Designing a minibinder against a POTRA domain-containing protein

How can a small protein grip a surface that mixes strand backbone, greasy side chains and charged groups? Burying hydrocarbon is favorable, but each polar group taken out of water needs a new partner. That is the problem posed by this site, formed from strands, loops and helical surface on a POTRA domain-containing protein from unclassified Candidatus Eisenbacteria.

The target sequence: MALYQGRALRDDRPRRPTGRLRRIARVLGMLALLALLAHLPWQGLRRRLGVVTRIDVEGVHYVPSERVLAIAGLAPGQDLFSLELDRARQALLLHPRVAGAVVEHRWLRGLRVRIQERLPVLLVQHGVPWELDSAGVLLAPLQPGVVADVPLLTGPRFDALPAGAQIRSEPVARGLAWAQALAERELQLSGRVSEVDVSDPSSTGLTLLGGTRVLAPAWPPGTRRLSALRVVLADLERRGTVAEQVDLRFENQVIVQPLEGPKIPRDGPRKG

The starting binder: RLPLFPDLFILYPINREDYELLGFIVNAGDVDFEDFLREFEEFLEELGEDAQRFFEFTEEDKELLREFLERFRR

All structures and effects on binding here are computed, so they are presumably sensible guesses but not measurements. Residues numbered up to 74 belong to the binder, and higher numbers to the target. Initially, the binder strand carrying Ile10 and Tyr12 pairs with the target strand at Val254 and Val256, while a binder loop and helix gather around Phe250. Each step alters the best design so far, called the reference.

Leu8, on the pairing strand, only grazes Gln257 and Pro258, while Leu11 rests against Gln253 and Ile255. What does L8W+L11V do? It comes out ahead in the prediction and becomes the reference. Trp8 reaches Gly261 and Ile264, Val11 keeps Gln253, Tyr19 meets Val231, and Phe57 meets Ile255. The broad indole may bury more surface, though either substitution could be responsible.

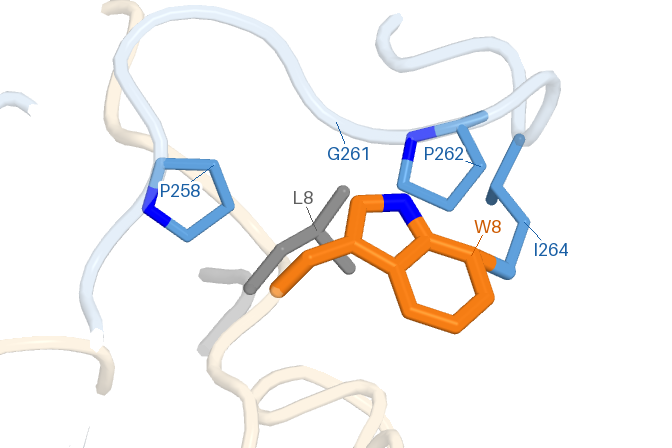
L8W beside Pro258, Gly261, Pro262 and Ile264, with the old side chain gray, the new one orange and target residues blue. In every panel, a dashed line is a polar contact in that particular model; the text counts only contacts that most of the models share.

Ile10 hydrogen-bonds to Val256, backbone to backbone; Leu2 and Asn27 have no lasting target contact. How does L2I+I10Y+N27P fare? It is far inferior by the score and is dropped. The binder can no longer be placed reliably. Proline, lacking an amide hydrogen, may disrupt the binder's second strand, or tyrosine may crowd the pairing.

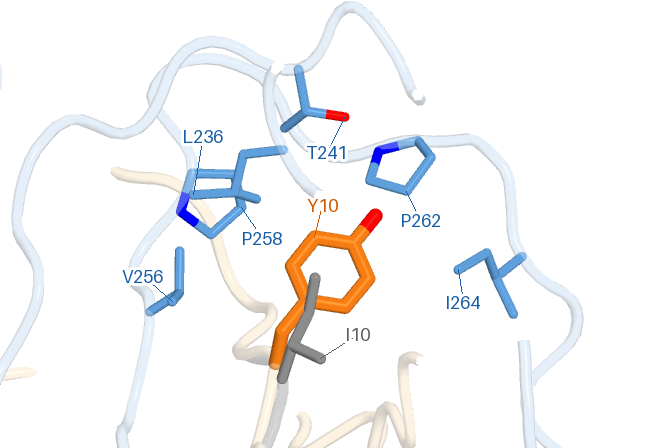
I10Y with the target's Leu236, Val256 and Pro258.

Phe68, in the helix near Phe250, leans on Ile255. What follows from F68V? The modelled interface deteriorates, so phenylalanine stays. Val68 touches Phe250 instead, and Tyr19 loses Val231, although Ile10 gains Pro258 and Tyr12 gains Leu236. Valine is probably too short to fill the ring's space.

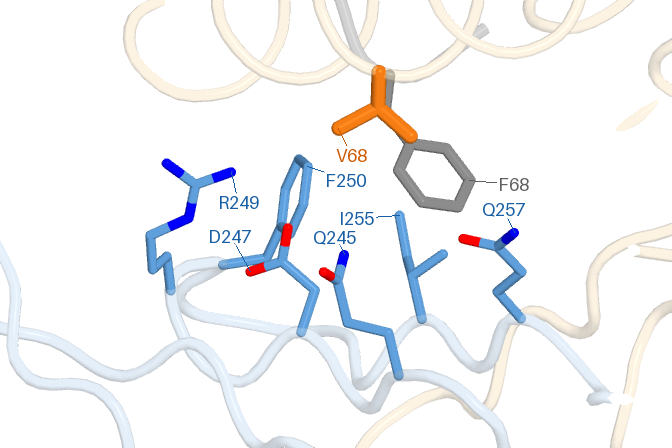
F68V with the target's Asp247, Phe250 and Ile255.

Phe55, in a loop, hydrogen-bonds through its backbone to Gln253. Does F55L matter? The variant is expected to be a stronger binder and is carried forward. Leu55 makes the same bond, so the contacts do not explain the gain.

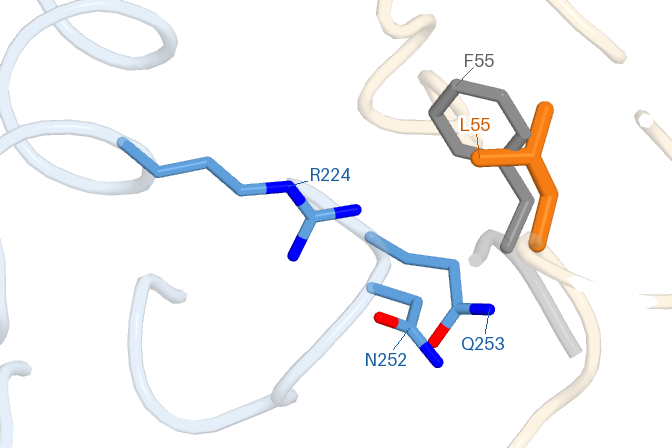
F55L with the target's Arg224, Asn252 and Gln253.

Leu55 now holds that bond, and Leu65 in the helix lies against Phe250. What about L55Y+L65F? The pair comes out behind in the prediction and is set aside. Tyr55 retains the bond and Phe65 adds Ile255, but Val11 loses the Ile255 contact it has in the reference. Phe65 may displace it, or an aromatic ring may again suit position 55 less than leucine.

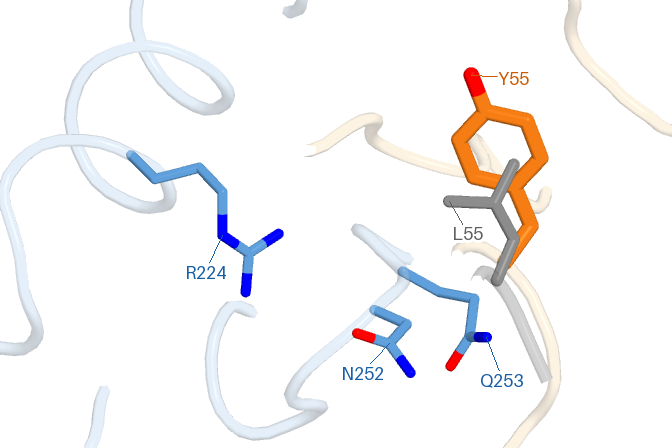
L55Y with the target's Arg224, Asn252 and Gln253.

Loop residue Phe57 touches Phe250 and Gln253, and helical Leu64 touches Arg249 and Phe250. How does F57M+L64F compare? The modelled interface deteriorates sharply, and the reference stands. Phe64 keeps leucine's partners, but Met57 loses Phe250 and Val11 loses Ile255. Lost contact between aromatic rings is a plausible cause, though Phe64 may contribute.

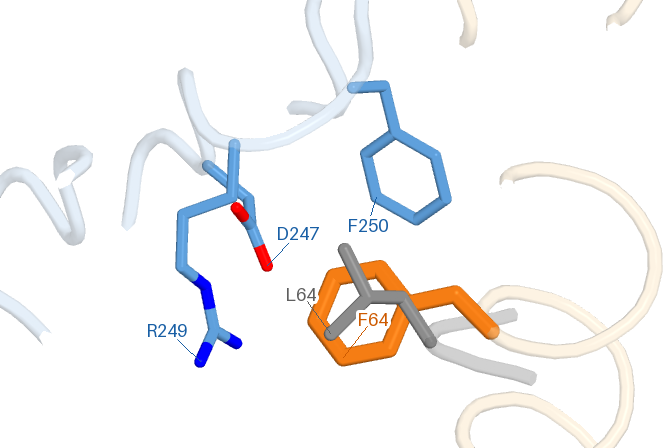
L64F with the target's Asp247, Arg249 and Phe250.

What happens when Phe57, still against Phe250 and Gln253, is changed alone by F57P? This variant falls far behind in the prediction and is discarded. Pro57 reaches only Gln253. Like methionine, it gives up Phe250, suggesting that the ring matters; proline may also strain the loop.

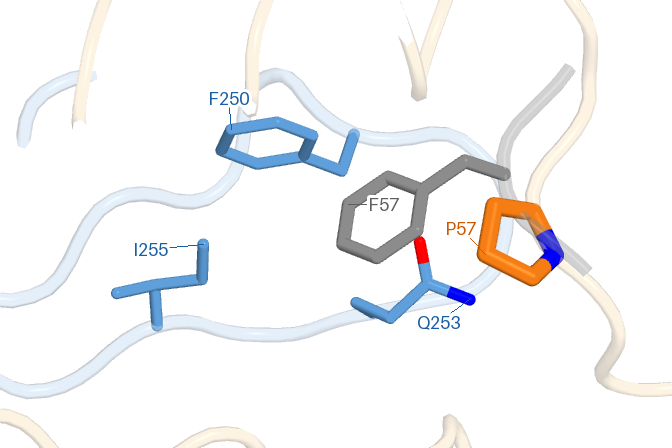
F57P with the target's Phe250, Gln253 and Ile255.

Tyr12 pairs with the backbone of Val254, nestles among Val232, Val254 and Val256, and hydrogen-bonds to Asp235. Ile10 pairs with Val256, and Leu65 touches Phe250. Where does I10M+Y12E+L65T lead? It is expected to be a much weaker binder and is not kept. No trustworthy arrangement emerges. Glutamate would put negative charge among valines and beside an aspartate, a likely penalty, although this step does not isolate it.

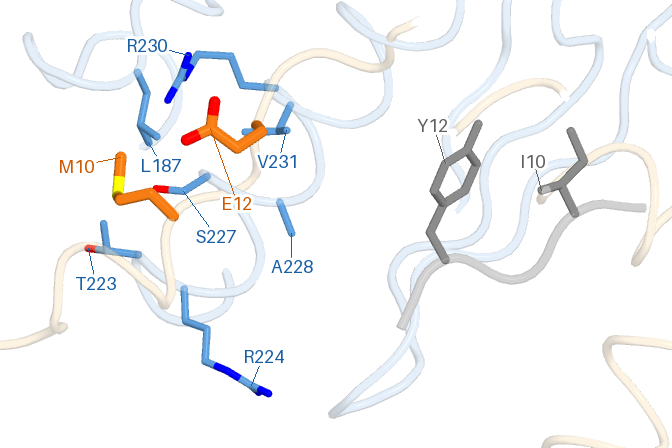
Y12E and I10M, laid onto the earlier design's pose, with the target's Arg224, Ala228 and Val231.

Loop residue Leu21 covers Val231, Val232 and Asp235 on the target helix, while Leu64 meets Arg249 and Phe250. What is the effect of L21M+L64Q? The result is far inferior by the score, so both leucines stay. The binder's placement becomes uncertain, leaving no contacts to interpret. Polar glutamine may suit Phe250 poorly, and flexible methionine may cover the valines less snugly.

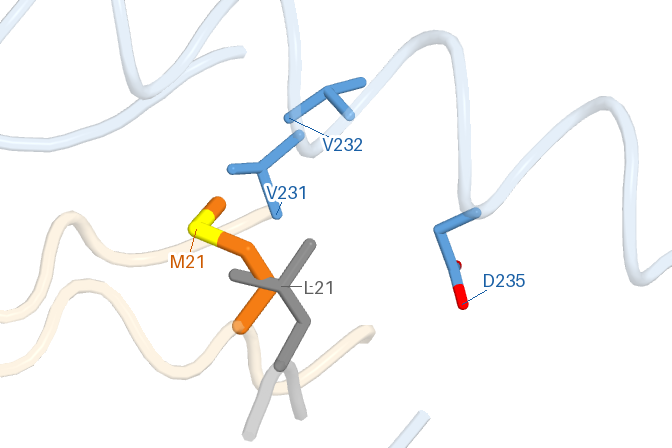
L21M with the target's Val231, Val232 and Asp235.

Leu21 has those same partners, nearby Gly23 has no regular one, and Leu65 touches Phe250. How does L21D+G23R+L65F turn out? It comes out behind in the prediction and is dropped. Asp21 loses hold of the helix, Arg23 lies against the similarly charged Arg239, and Phe65 again gains Ile255 as Val11 loses it. Uncovering the valines is one likely cost among several.

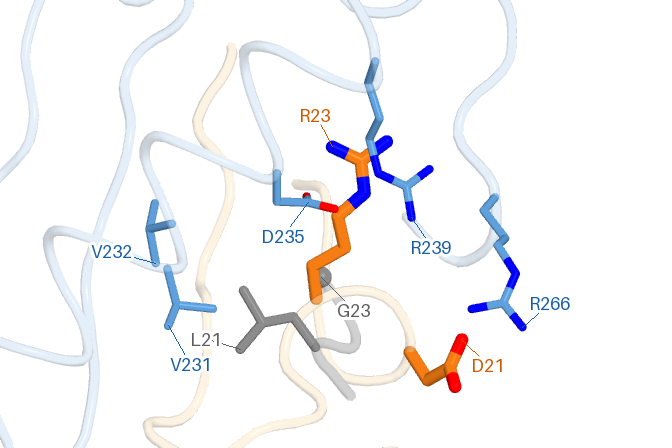
G23R and L21D with the target's Val231, Val232, Asp235 and Arg239.

Phe9 on the pairing strand contacts Ile255, while Leu47, in the first helix, does not engage the target. What comes of F9L+L47E? The modelled interface improves, and both substitutions enter the reference. Leu9 touches Gln257 as well as Ile255, and Leu55 gains Asn252. Leucine may fit the strand more easily, or Glu47 may help the binder's own surface.

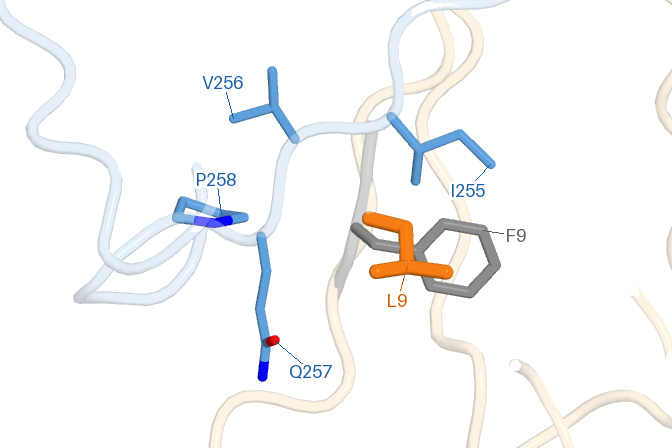
F9L with the target's Ile255, Val256 and Gln257.

Pro6 brushes Gln257, Pro258 and Leu259; Arg1 and Asp30, also in loops, have no consistent target partners. What does R1G+P6N+D30K change? It is superior by the score and becomes the reference. Asn6 hydrogen-bonds to the backbone of Pro258 and Leu259, which proline's side chain cannot do. That plausibly helps, though the accompanying charge changes may count too.

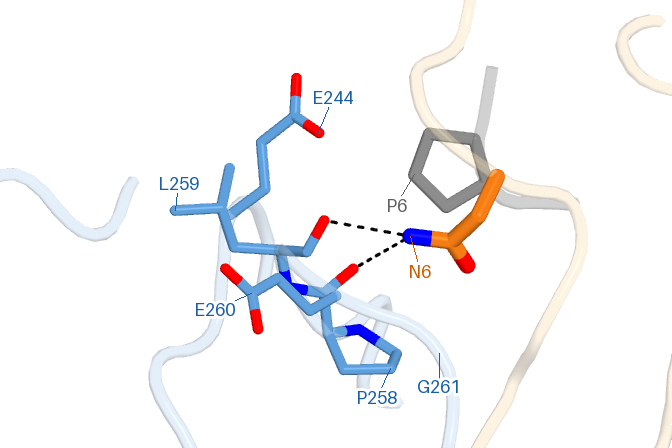
P6N with the target's Pro258, Leu259 and Glu260.

Ile14, just past the pairing strand, contacts Arg224, Arg225 and Ala228 and pairs with the backbone of Asn252. Ile25 on the second strand skims Pro262. Helical Asp61 touches Phe250 and bonds to the backbone of Glu251, despite their like charges. How does I14V+I25T+D61E perform? It comes out far behind in the prediction and is rejected. Val14 trades the arginines for Gln253 and Val254, Thr25 stays peripheral, and Glu61 keeps the bond. Leu55 and Glu56 lose their backbone bonds to the target, although Phe54 gains one and Arg16 meets Arg224. A shift of the loop around Leu55 may explain the loss.

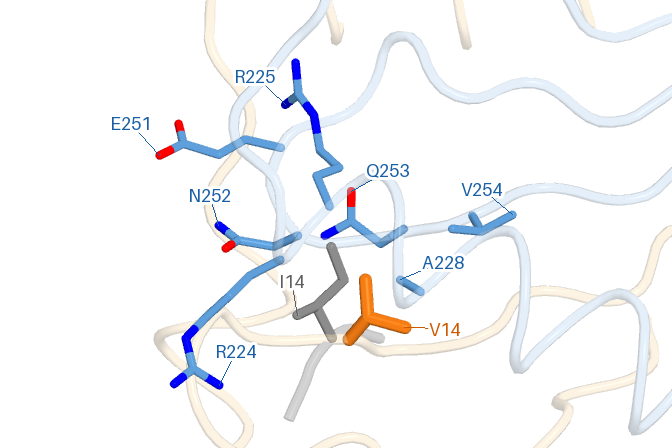
I14V with the target's Arg224, Arg225, Ala228 and Asn252.

Gly23 still lacks a partner, and Leu64 rests on Arg249 and Phe250. What results from G23R+L64I? The prediction is about level, and the reference is retained. Arg23 again meets Arg239, and Ile64 keeps only Phe250. Tyr12 presses onto Asp235, while Leu21, Phe68 and Phe72 lose some contact. Unless the effects cancel, both the like charge and a different aliphatic side chain seem tolerable.

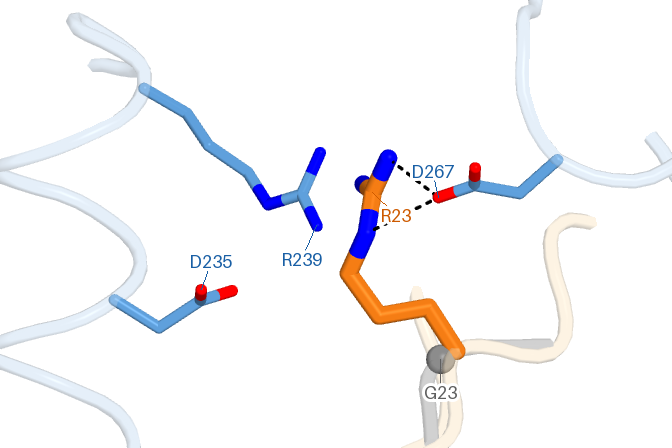
G23R with the target's Asp235, Arg239 and Asp267.

Ile14 bridges the target helix and Asn252, Asn27 has no settled contact, and Leu55 touches Asn252 while bonding to Gln253. What does I14V+N27R+L55I bring? It is expected to be a weaker binder and is set aside. Val14 loses Arg225, Arg27 finds no partner, and Ile55 merely grazes Gln253, though Trp8 gains Pro258. Valine's shorter reach or isoleucine's branching near the backbone could be responsible.

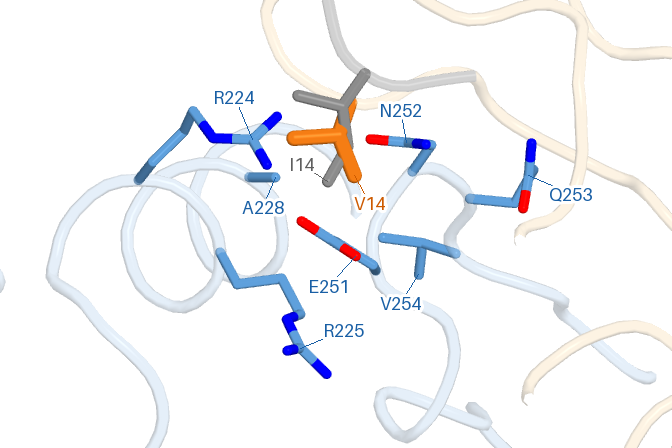
I14V with the target's Arg224, Arg225, Asn252 and Gln253.

Phe57 now contacts Phe250, Gln253 and Ile255, while Asp61 holds Phe250 and the backbone of Glu251. How does F57P+D61E compare? The modelled interface deteriorates greatly, and neither substitution is kept. Glu61 adds a bond to the backbone of Asn252, but Pro57 hardly reaches Gln253, and Asn6, Tyr19 and Glu56 lose interactions. Since F57P alone is also very costly, it probably accounts for much of this.

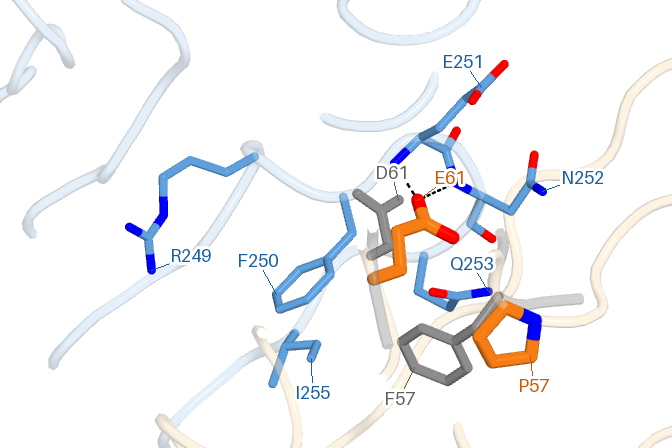
D61E and F57P with the target's Phe250, Glu251, Asn252 and Gln253.

Glu17 sits in a loop without persistent target contact. What does the charge reversal E17K do? The design is essentially unchanged by the score, so Glu17 stays. Lys17 finds no partner either; elsewhere Phe24 gains Pro269 and Phe72 loses Gln257. The position probably faces water, where either charge is comfortable.

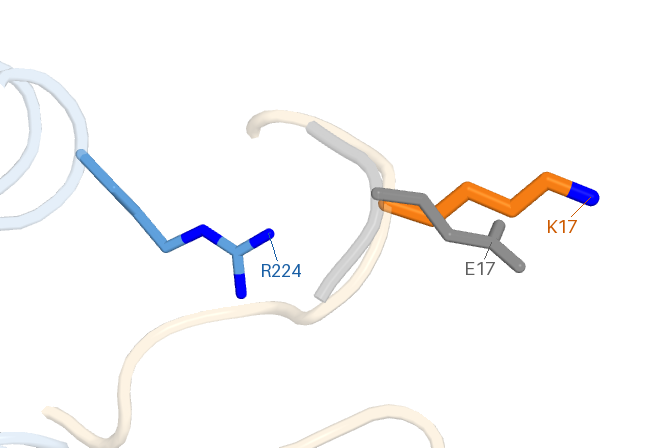
E17K with the target's Arg224.

The best design overall carries R1G+P6N+L8W+F9L+L11V+D30K+L47E+F55L. It comes out far ahead of the start in the prediction, with a confidently modelled interface.

Its sequence: GLPLFNDWLIVYPINREDYELLGFIVNAGKVDFEDFLREFEEFLEEEGEDAQRFLEFTEEDKELLREFLERFRR

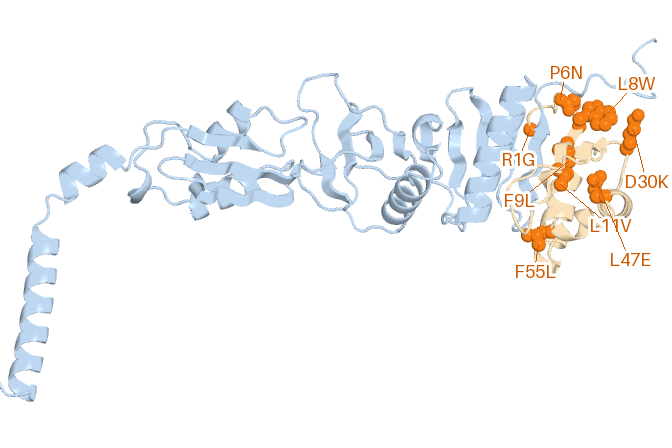
The whole final complex, with the target pale blue, the binder pale orange and side chains that differ from the start as orange spheres.

The predictions favor a binder that pairs its backbone with the target's Asn252, Val254 and Val256 through positions 14, 12 and 10. Toward the target helix, they favor Tyr12, with its ring among valines and its hydroxyl available to Asp235, supported by aliphatic Ile14 and Leu21. Around Phe250 and Ile255, single substitutions support phenylalanine at 57 and 68, along with leucine at nearby 55. Combined substitutions give less direct support to aliphatic residues at 9, 11, 64 and 65, tryptophan at 8, and a hydrogen-bonding asparagine at 6.

The predictions argue against removing the rings at 57 and 68 and, more tentatively, against acidic residues at 12 or 21, polar ones at 64 or 65, a shorter side chain at 14, and proline within the second strand. Charge appears better tolerated away from the hydrophobic patches, as at position 17.